# Mutating a minibinder against a phage protein, one mutant at a time

The target is a phage protein, and the sequence shown may be one domain of it.

Target sequence: MTDFDEEELRIQNERKKNDLEQREKDDIKFVMDSEQGRRVVWGLLERGQVFGTCFNVDPNITAFNEGQRNLALVLFQRVMTHCPDQYLKMAAEASEQE

Starting binder sequence: SLALIKKAAEAALAKAKELKKKNPGLSKEELKEFLKEMGFVQFRKMAAEDEDDEDEEEDLYMSSEEYEEVKAMLAEIAAELIDEYMEELEQ

This is the structural model for those sequences.
């Protein structure tokens, strides 16, 4: 493989990464643009206990809760990275429905 | 570390200022909550990249104790930074 072939592969891989990142941004924005989407997202964040505690005297239950939280944190980070103003709207809506 | 938490909070403060400009009606309490949560996101990103944790960029594991401690520290720092910011706006 020549240096030219390696450069071409690197450029193609970088373009693929950029396309995937843009799709993730567009997808989370789409979800967060509706009240129904925000309700779905909020429910998952609550189930993952992003805003609560995973503490339990049984270490197996603690590990289970922490695993659920780690998954919910992936979603939370996408929301905060791409839609921080929609997070505020989502949180306000959740507060009103208590 | 406290130094990393403070660095994450400063990055989150920049985001909070942008948000306040776009949404002038945001309350001090809303900004403090936002800074705390955005700071936590920034902290996790920085902690995942900061070290010679060399092999991989993975989800950062945090014990429940670490999770609560970092959130509590960010809440304190957020309160101080937002109080200071809002005072500056009044001048």
């Amino acid at each position: 493989m020549t240096d030219f072939d390696e450069e071409e592969l690197r450029i193609q891989n970088e373009r693929k990464k950029n396309d995937l990142e843009q799709r993730e941004k567009d997808d989370i924005k789409f979800v967060m643009d509706s009240e129904q989407g925000r309700r779905v997202v909020w429910g998952l964040l609550e189930r993952g206990q992003v805003f609560g505690t995973c503490f339990n005297v049984d270490p197996n239950i603690t590990a289970f809760n922490e695993g659920q939280r780690n998954l919910a944190l992936v979603l939370f980070q996408r929301v905060m990275t791409h839609c921080p103003d929609q997070y505020l709207k989502m949180a306000a809506e959740a507060s009103e429905q208590e | 570390s406290l130094a990393l938490i403070k660095k994450a909070a400063e990055a989150a403060l920049a985001k909070a200022k942008e948000l306040k400009k776009k949404n002038p009606g945001l309350s001090k309490e809303e900004l403090k909550e936002f800074l705390k949560e955005m700071g936590f996101v920034q902290f996790r990103k920085m902690a995942a990249e900061d070290e010679d944790d060399e092999d991989e960029e993975e989800d950062l594991y945090m014990s429940s104790e670490e999770y609560e401690e970092v959130k509590a520290m960010l809440a304190e720092i957020a309160a101080e930074l937002i109080d200071e910011y809002m005072e500056e706006l009044e001048q």

Every structure and every binding effect described here is inferred by computation; none has been observed in an experiment.

## 1. D59F

The first parent, the design each mutant is compared with, is the starting binder. Its D59 sits in the loop before helix 3, at the edge of the interface, where it makes only marginal contact with the target's N70 and V74. The mutation replaces a small, charged side chain with a large aromatic one.

If this binder is edited by D59F, it is predicted to bind the target about as strongly as before, so the parent stays as it is. F59 remains on the fringe, near the same two residues. Nearby, the binder's E58 gains a salt bridge with the target's R78, with no clear overall benefit. Probably the ring finds too little surface here to matter.

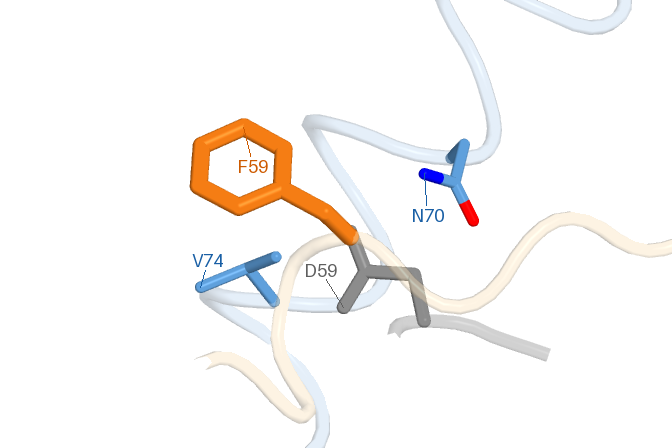
D59F near the target's N70 and V74, with the old side chain in gray, the new one in orange and the target's residues in blue. Each close-up shows one of several predicted models, with close polar atoms joined by dashes; the text goes by what most predictions agree on, which may be fewer bonds.

## 2. L19Q

L19 is on helix 1 of the binder and packs against the target's D85 and L88, one charged residue and one greasy one. The mutation keeps a medium-sized side chain but makes it polar.

Binding of the binder after L19Q is predicted to be better than that of the parent, and the mutant becomes the new parent. Q19 packs on the same D85 and L88, so the list of contacts doesn't explain the gain. A plausible inference is that a polar, uncharged side chain is more at ease beside D85 than leucine is.

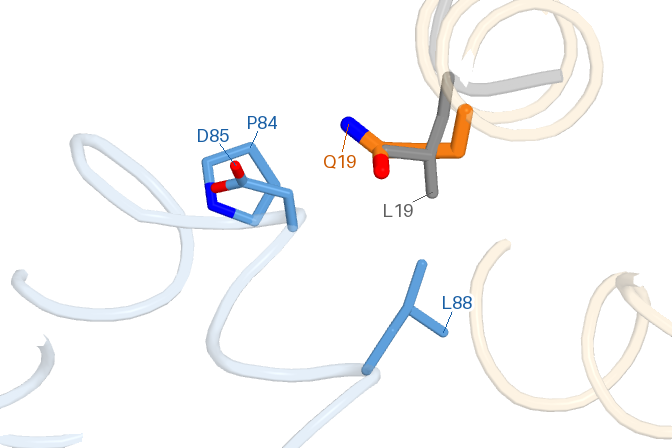
L19Q beside the target's P84, D85 and L88.

## 3. E49K

E49 lies in a loop of the binder and has no steady contact with the target. The mutation reverses its charge.

The short version for E49K: likely no change in binding, by prediction, and the parent is kept. K49 has no steady partner on the target either. A charge swap this far from the interface probably has little to act on.

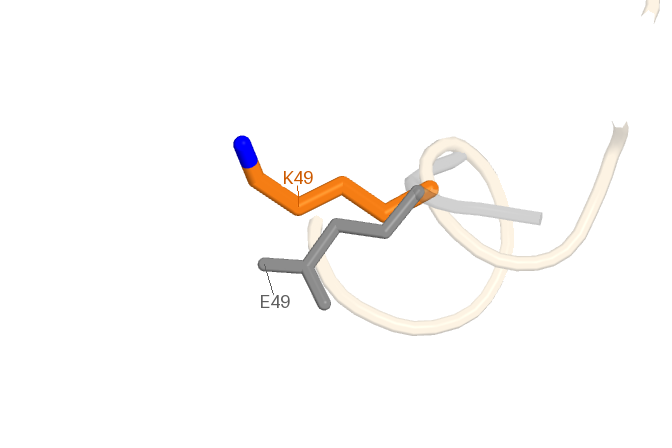
E49K, with no target residue close enough to be drawn.

## 4. Q19E/R44E/Y67S

Three positions change together. Q19 packs on the target's D85 and L88. R44, on helix 2, makes marginal contact with L73 and Q77. Y67, on helix 3, packs on R69 and L73, and its side chain hydrogen-bonds to the backbone of V50.

If this binder is edited by Q19E/R44E/Y67S, it is predicted to bind the target much less strongly, and the parent stays. The model no longer places the binder reliably, so there are no new contacts to read. E19 would bring a negative charge towards the negative D85, and S67 would give up an aromatic ring; either could hurt, but the mutant can't say which mutation matters most.

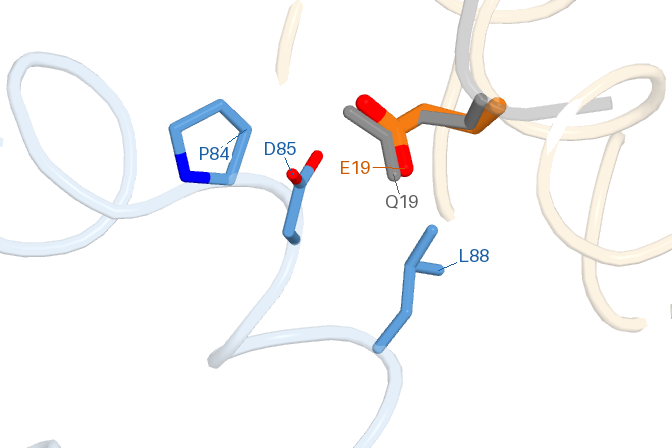
Q19E beside the target's P84, D85 and L88.

## 5. L26W/F34D/Y67W

L26, in the loop after helix 1, packs on the target's L88. F34, on helix 2, packs on M80, P84 and L88, a greasy patch. Y67 has the contacts described above. Two of these residues become tryptophan, and F34 becomes a small acid.

Binding of the binder after L26W/F34D/Y67W is predicted to be far worse than that of the parent, which is retained. Again the model finds no dependable placement. The likeliest suspect is D34, since a negative charge is poorly suited to a nonpolar patch, but the three mutations are not separated.

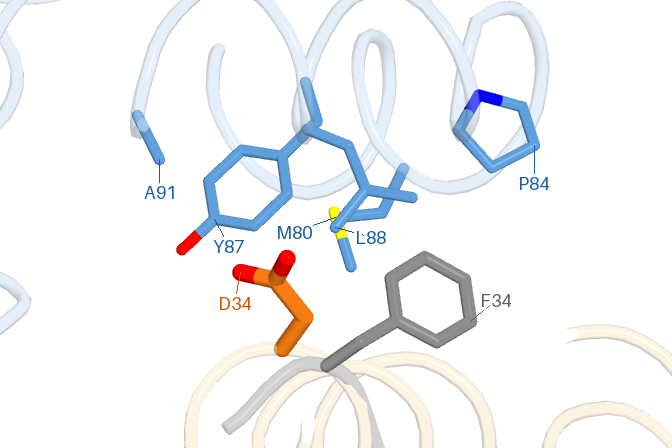
F34D, laid onto the earlier design's pose, near the target's M80, P84, Y87, L88 and A91.

## 6. E37Y/R44K/E57R

E37, on helix 2, packs on the target's F51 and F76, an acid lying against two aromatic rings. R44 still makes marginal contact with L73 and Q77, and E57 is in a loop without a steady contact.

The short version for E37Y/R44K/E57R: likely better binding, by prediction, and all three mutations are carried forward in a new parent. Y37 packs on the same F51 and F76, K44 stays marginally near Q77, and R57 touches nothing steadily. Elsewhere, the binder's F40 now packs on L73, Y61 packs on N70, and the backbone of M62 hydrogen-bonds to N70, while K71 loses a hydrogen bond to the backbone of V50. An aromatic residue should suit two phenylalanines better than an acid does, though the gain belongs to the three mutations jointly.

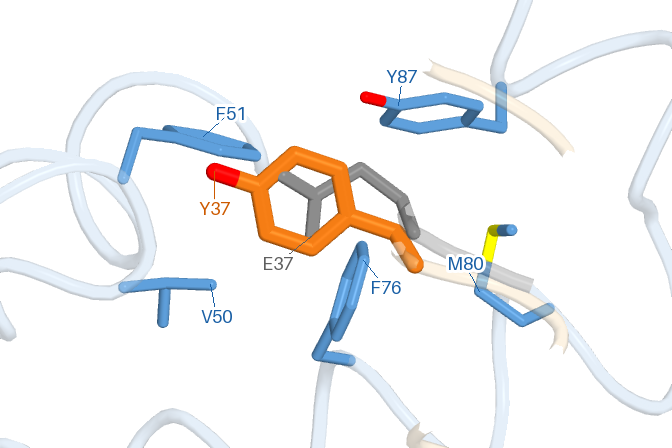
E37Y near the target's V50, F51, F76, M80 and Y87.

## 7. R57F/K71R

R57 has no steady contact with the target. K71, on helix 3, is now only marginally in touch with V50, F51 and G52, part of a target loop.

If this binder is edited by R57F/K71R, it is predicted to bind the target more strongly, and the mutant becomes the parent. F57 still touches nothing steadily. The side chain of R71 hydrogen-bonds to the backbone of V50 and G52, even though it lies close to the like-charged R69. The binder's E68 also gains a hydrogen bond to the backbone of C54 and packs on R69, and K44 packs on Q77; V41 loses its packing on F76, and K45 its packing on Q77. The new hydrogen bonds make K71R the more likely source of the gain, but the pair was not split.

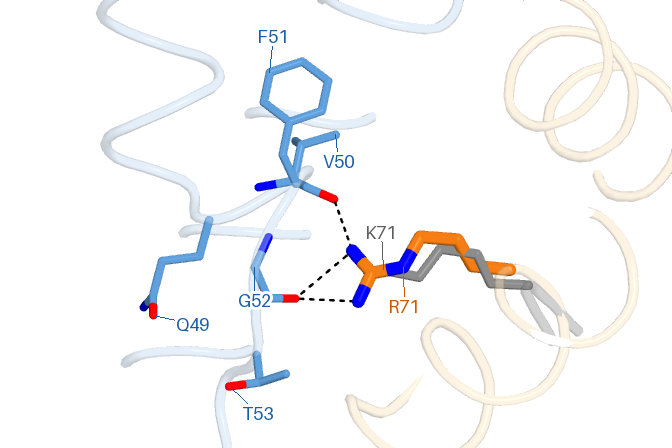
K71R near the target's Q49, V50, F51, G52 and T53.

## 8. D59E/E68A

D59 now has no steady contact. E68, on helix 3, is busy: it packs on the target's T53 and R69, forms a salt bridge with R69, and hydrogen-bonds to the backbone of C54.

Binding of the binder after D59E/E68A is predicted to be far worse than that of the parent, which stays. The binder's placement becomes unreliable. Alanine can form neither the salt bridge nor the side-chain hydrogen bond, so E68A is the probable cause, while D59E is a mild change at a position without steady contacts.

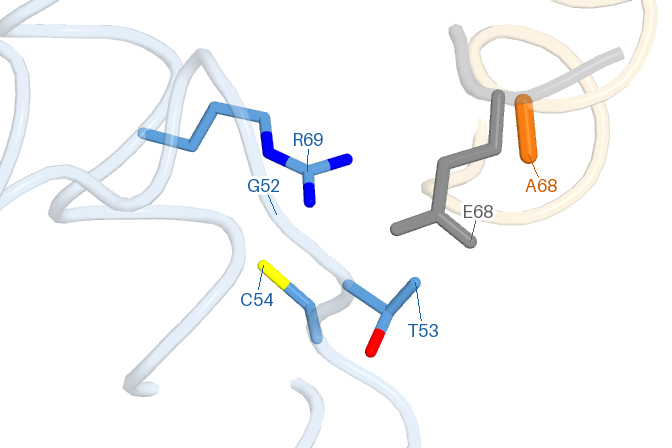
E68A, laid onto the earlier design's pose, near the target's G52, T53, C54 and R69.

## 9. Y61F/M62Q/E68D

Y61, in the loop before helix 3, hydrogen-bonds to the target's E66 and packs on N70. Its neighbor M62 hydrogen-bonds to N70 through its backbone. E68 has the contacts just listed, and here it keeps its charge but becomes shorter.

The short version for Y61F/M62Q/E68D: likely worse binding, by prediction, so the parent is kept. F61 loses steady contact, Q62 is only marginally near N70, and D68 retains the salt bridge with R69 but not the rest. R71 gains a hydrogen bond to the backbone of F51, while F34 loses Y87, F40 loses L73, and K44 loses its hydrogen bond to Q77. Phenylalanine lacks the hydroxyl and aspartate is shorter, so both may contribute; their shares are unknown.

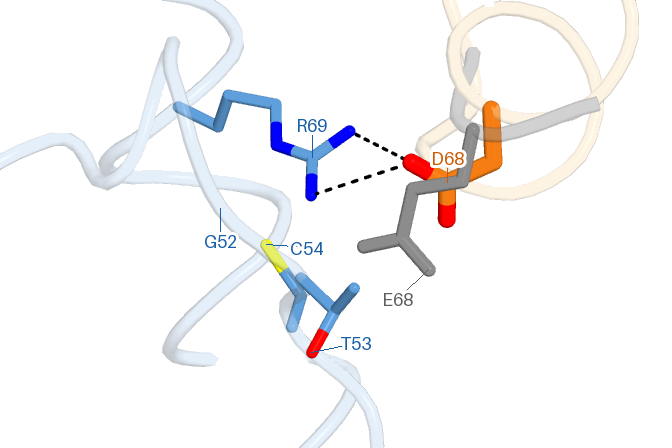
E68D near the target's G52, T53, C54 and R69.

## 10. D59R

D59 returns alone, still without a steady contact in the parent. This time its charge is reversed.

If this binder is edited by D59R, it is predicted to bind the target less strongly, and the parent stays. R59 itself makes no steady contact. The binder's E56 now packs on V74 and forms a salt bridge with R78, but also comes close to the like-charged E24 of the target. Meanwhile K44 loses its contacts with Q77, and E68 its hydrogen bond to the backbone of C54. Those losses fit the outcome, but the contacts don't show why a change at position 59 would cause them.

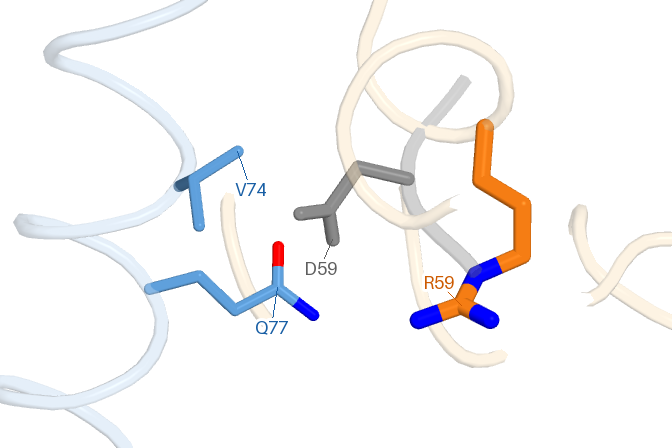
D59R near the target's V74 and Q77.

## 11. M62K

M62 meets the target through its backbone, which hydrogen-bonds to N70. The mutation puts a long, positively charged side chain on that loop.

Binding of the binder after M62K is predicted to be far worse than that of the parent, which is retained. The model no longer settles on a reliable placement. Lysine has the same backbone as methionine, so the lost contact alone doesn't account for so large a drop, and the cause stays open.

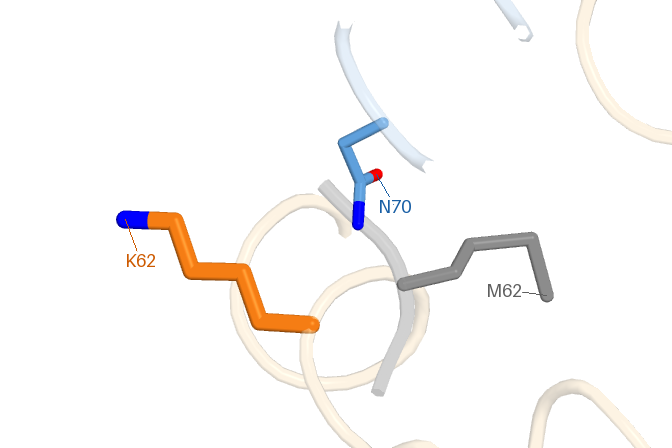
M62K, laid onto the earlier design's pose, near the target's N70.

## 12. S64V/Y67W

S64, at the start of helix 3, hydrogen-bonds to the target's E66 through both its backbone and its side chain, and packs on it. Y67 packs on V50, R69 and L73, with its side chain hydrogen-bonded to the backbone of V50.

The short version for S64V/Y67W: likely much worse binding, by prediction, and the parent stays. V64 keeps the backbone hydrogen bond and packs on C54, F55 and E66, but W67 packs only on R69. V41 gains packing on F76 and E68 a hydrogen bond to T53, while F34 loses Y87 and K44 loses Q77. Valine has no hydroxyl to offer E66, and tryptophan is bulkier than tyrosine; either may be to blame.

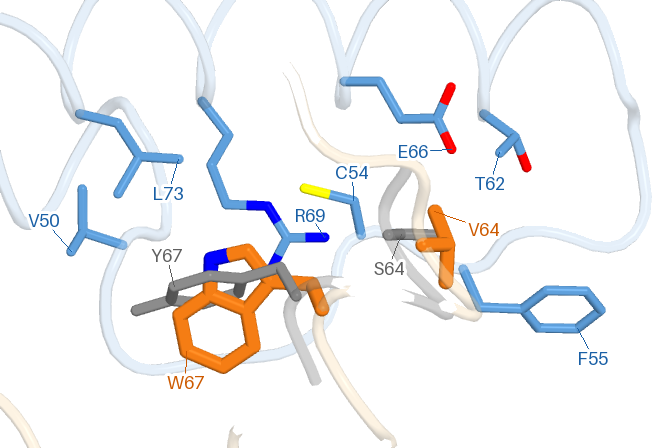
S64V/Y67W near the target's V50, C54, F55, T62, E66, R69 and L73.

## 13. Y61W/Y67S

Both tyrosines flanking the start of helix 3 change. Y61 hydrogen-bonds to the target's E66 and packs on N70; Y67 has the contacts given for the previous mutant.

If this binder is edited by Y61W/Y67S, it is predicted to bind the target much less strongly, so the parent is kept. The whole binder shifts on the target. W61 packs on N70 and L73, but S67 reaches nothing steadily, and L26, F34 and K44 lose their contacts with L88, Y87 and Q77 respectively. Serine is probably too small to replace the ring at 67, though the mutant doesn't isolate that effect.

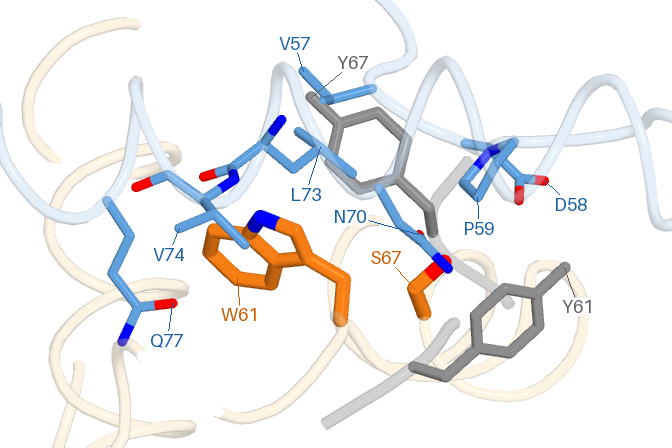
Y61W/Y67S near the target's V57, D58, P59, N70, L73, V74 and Q77.

## 14. L60I

L60 is in the same loop as Y61 but makes only marginal contact with the target's N70. The mutation merely reshapes a greasy side chain.

Binding of the binder after L60I is predicted to be on par with that of the parent, which stays. I60 is just as marginal to N70. Size and polarity hardly change, so little difference is expected.

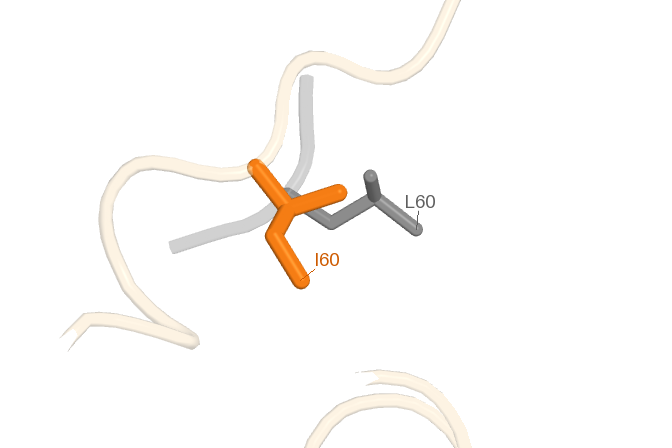
L60I, with no target residue close enough to be drawn.

## 15. Y37F

Y37, brought in with E37Y/R44K/E57R, packs on the target's F51 and F76. The mutation removes only its hydroxyl.

The short version for Y37F: likely no change in binding, by prediction, and the parent keeps its tyrosine. F37 packs on the same two phenylalanines. The aromatic ring, rather than the hydroxyl, seems to be what counts here.

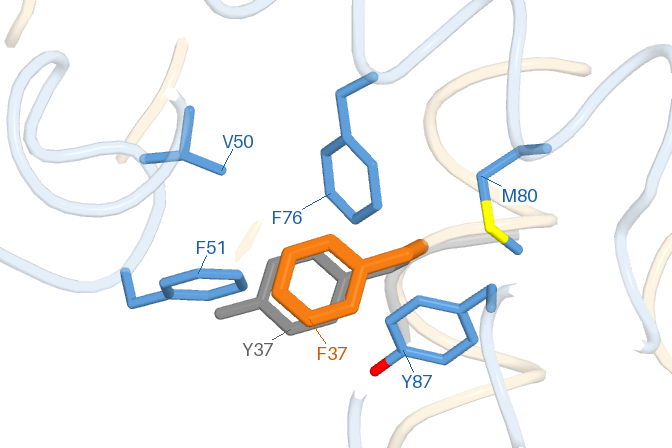
Y37F near the target's V50, F51, F76, M80 and Y87.

## 16. Y67F

The same small change is now made at Y67, which packs on V50, R69 and L73 and whose side chain hydrogen-bonds to the backbone of V50.

If this binder is edited by Y67F, it is predicted to bind the target less strongly, and the parent stands. F67 still packs on all three residues, but the hydrogen bond is gone. F34 also loses Y87, and K44 loses Q77. Since only the hydroxyl was removed, it appears to be worth keeping at this position.

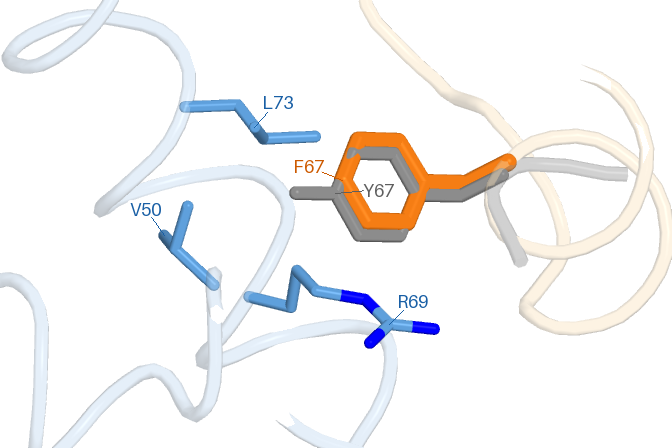
Y67F near the target's V50, R69 and L73.

## The final design

The best design is the parent left standing after Y67F. It differs from the starting binder by L19Q/E37Y/R44K/E57F/K71R and is predicted to bind far better.

Final binder sequence: SLALIKKAAEAALAKAKEQKKKNPGLSKEELKEFLKYMGFVQFKKMAAEDEDDEDEFEDLYMSSEEYEEVRAMLAEIAAELIDEYMEELEQ

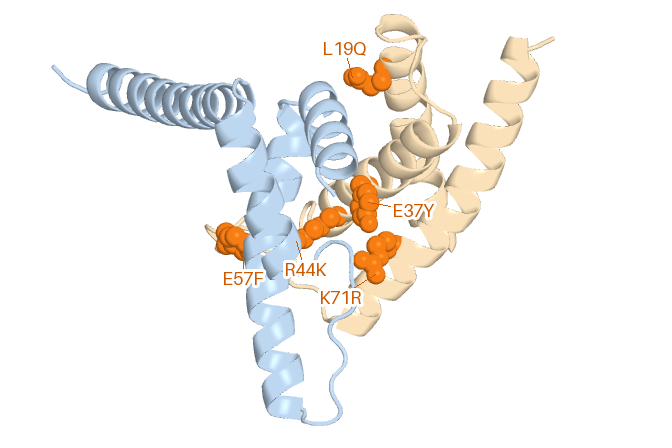
The whole final complex, with the target in pale blue, the binder in pale orange and the side chains that differ from the start as orange spheres.

## What this target wants from a binder

The predictions favor a binder that treats this target as two neighboring surfaces. The first is greasy, formed by F51, F76, M80, P84, Y87 and L88. The binder's helix 2 covers most of it, and it calls for nonpolar side chains: F34 and M38 pack there, and an aromatic at 37 sits well against F51 and F76, with or without a hydroxyl. An acid at 34 looks risky, though it was tried only alongside other mutations. At the edge of this surface, next to D85, glutamine at 19 is favored over leucine; glutamate there is doubtful on charge grounds, but was never tested alone.

The second surface is polar, running from the V50 to C54 loop to E66, R69 and N70, and it asks helix 3 and the loop before it for specific partners. Position 67 wants tyrosine, whose ring and hydroxyl both seem useful; phenylalanine is predicted to be worse, and the mutants carrying serine or tryptophan there fare far worse, always in combination. Position 68 appears to want glutamate, long enough to reach both R69 and the backbone of C54. Arginine at 71 can hydrogen-bond to the loop's backbone, and Y61 and S64 offer hydroxyls to E66, but none of these three was tested on its own.

The loop positions with little contact are not all free. Position 60 tolerates isoleucine, and 59 accepted phenylalanine in an early parent but not arginine in a later one. Lysine at 62 is best avoided, even though the contacts don't reveal why.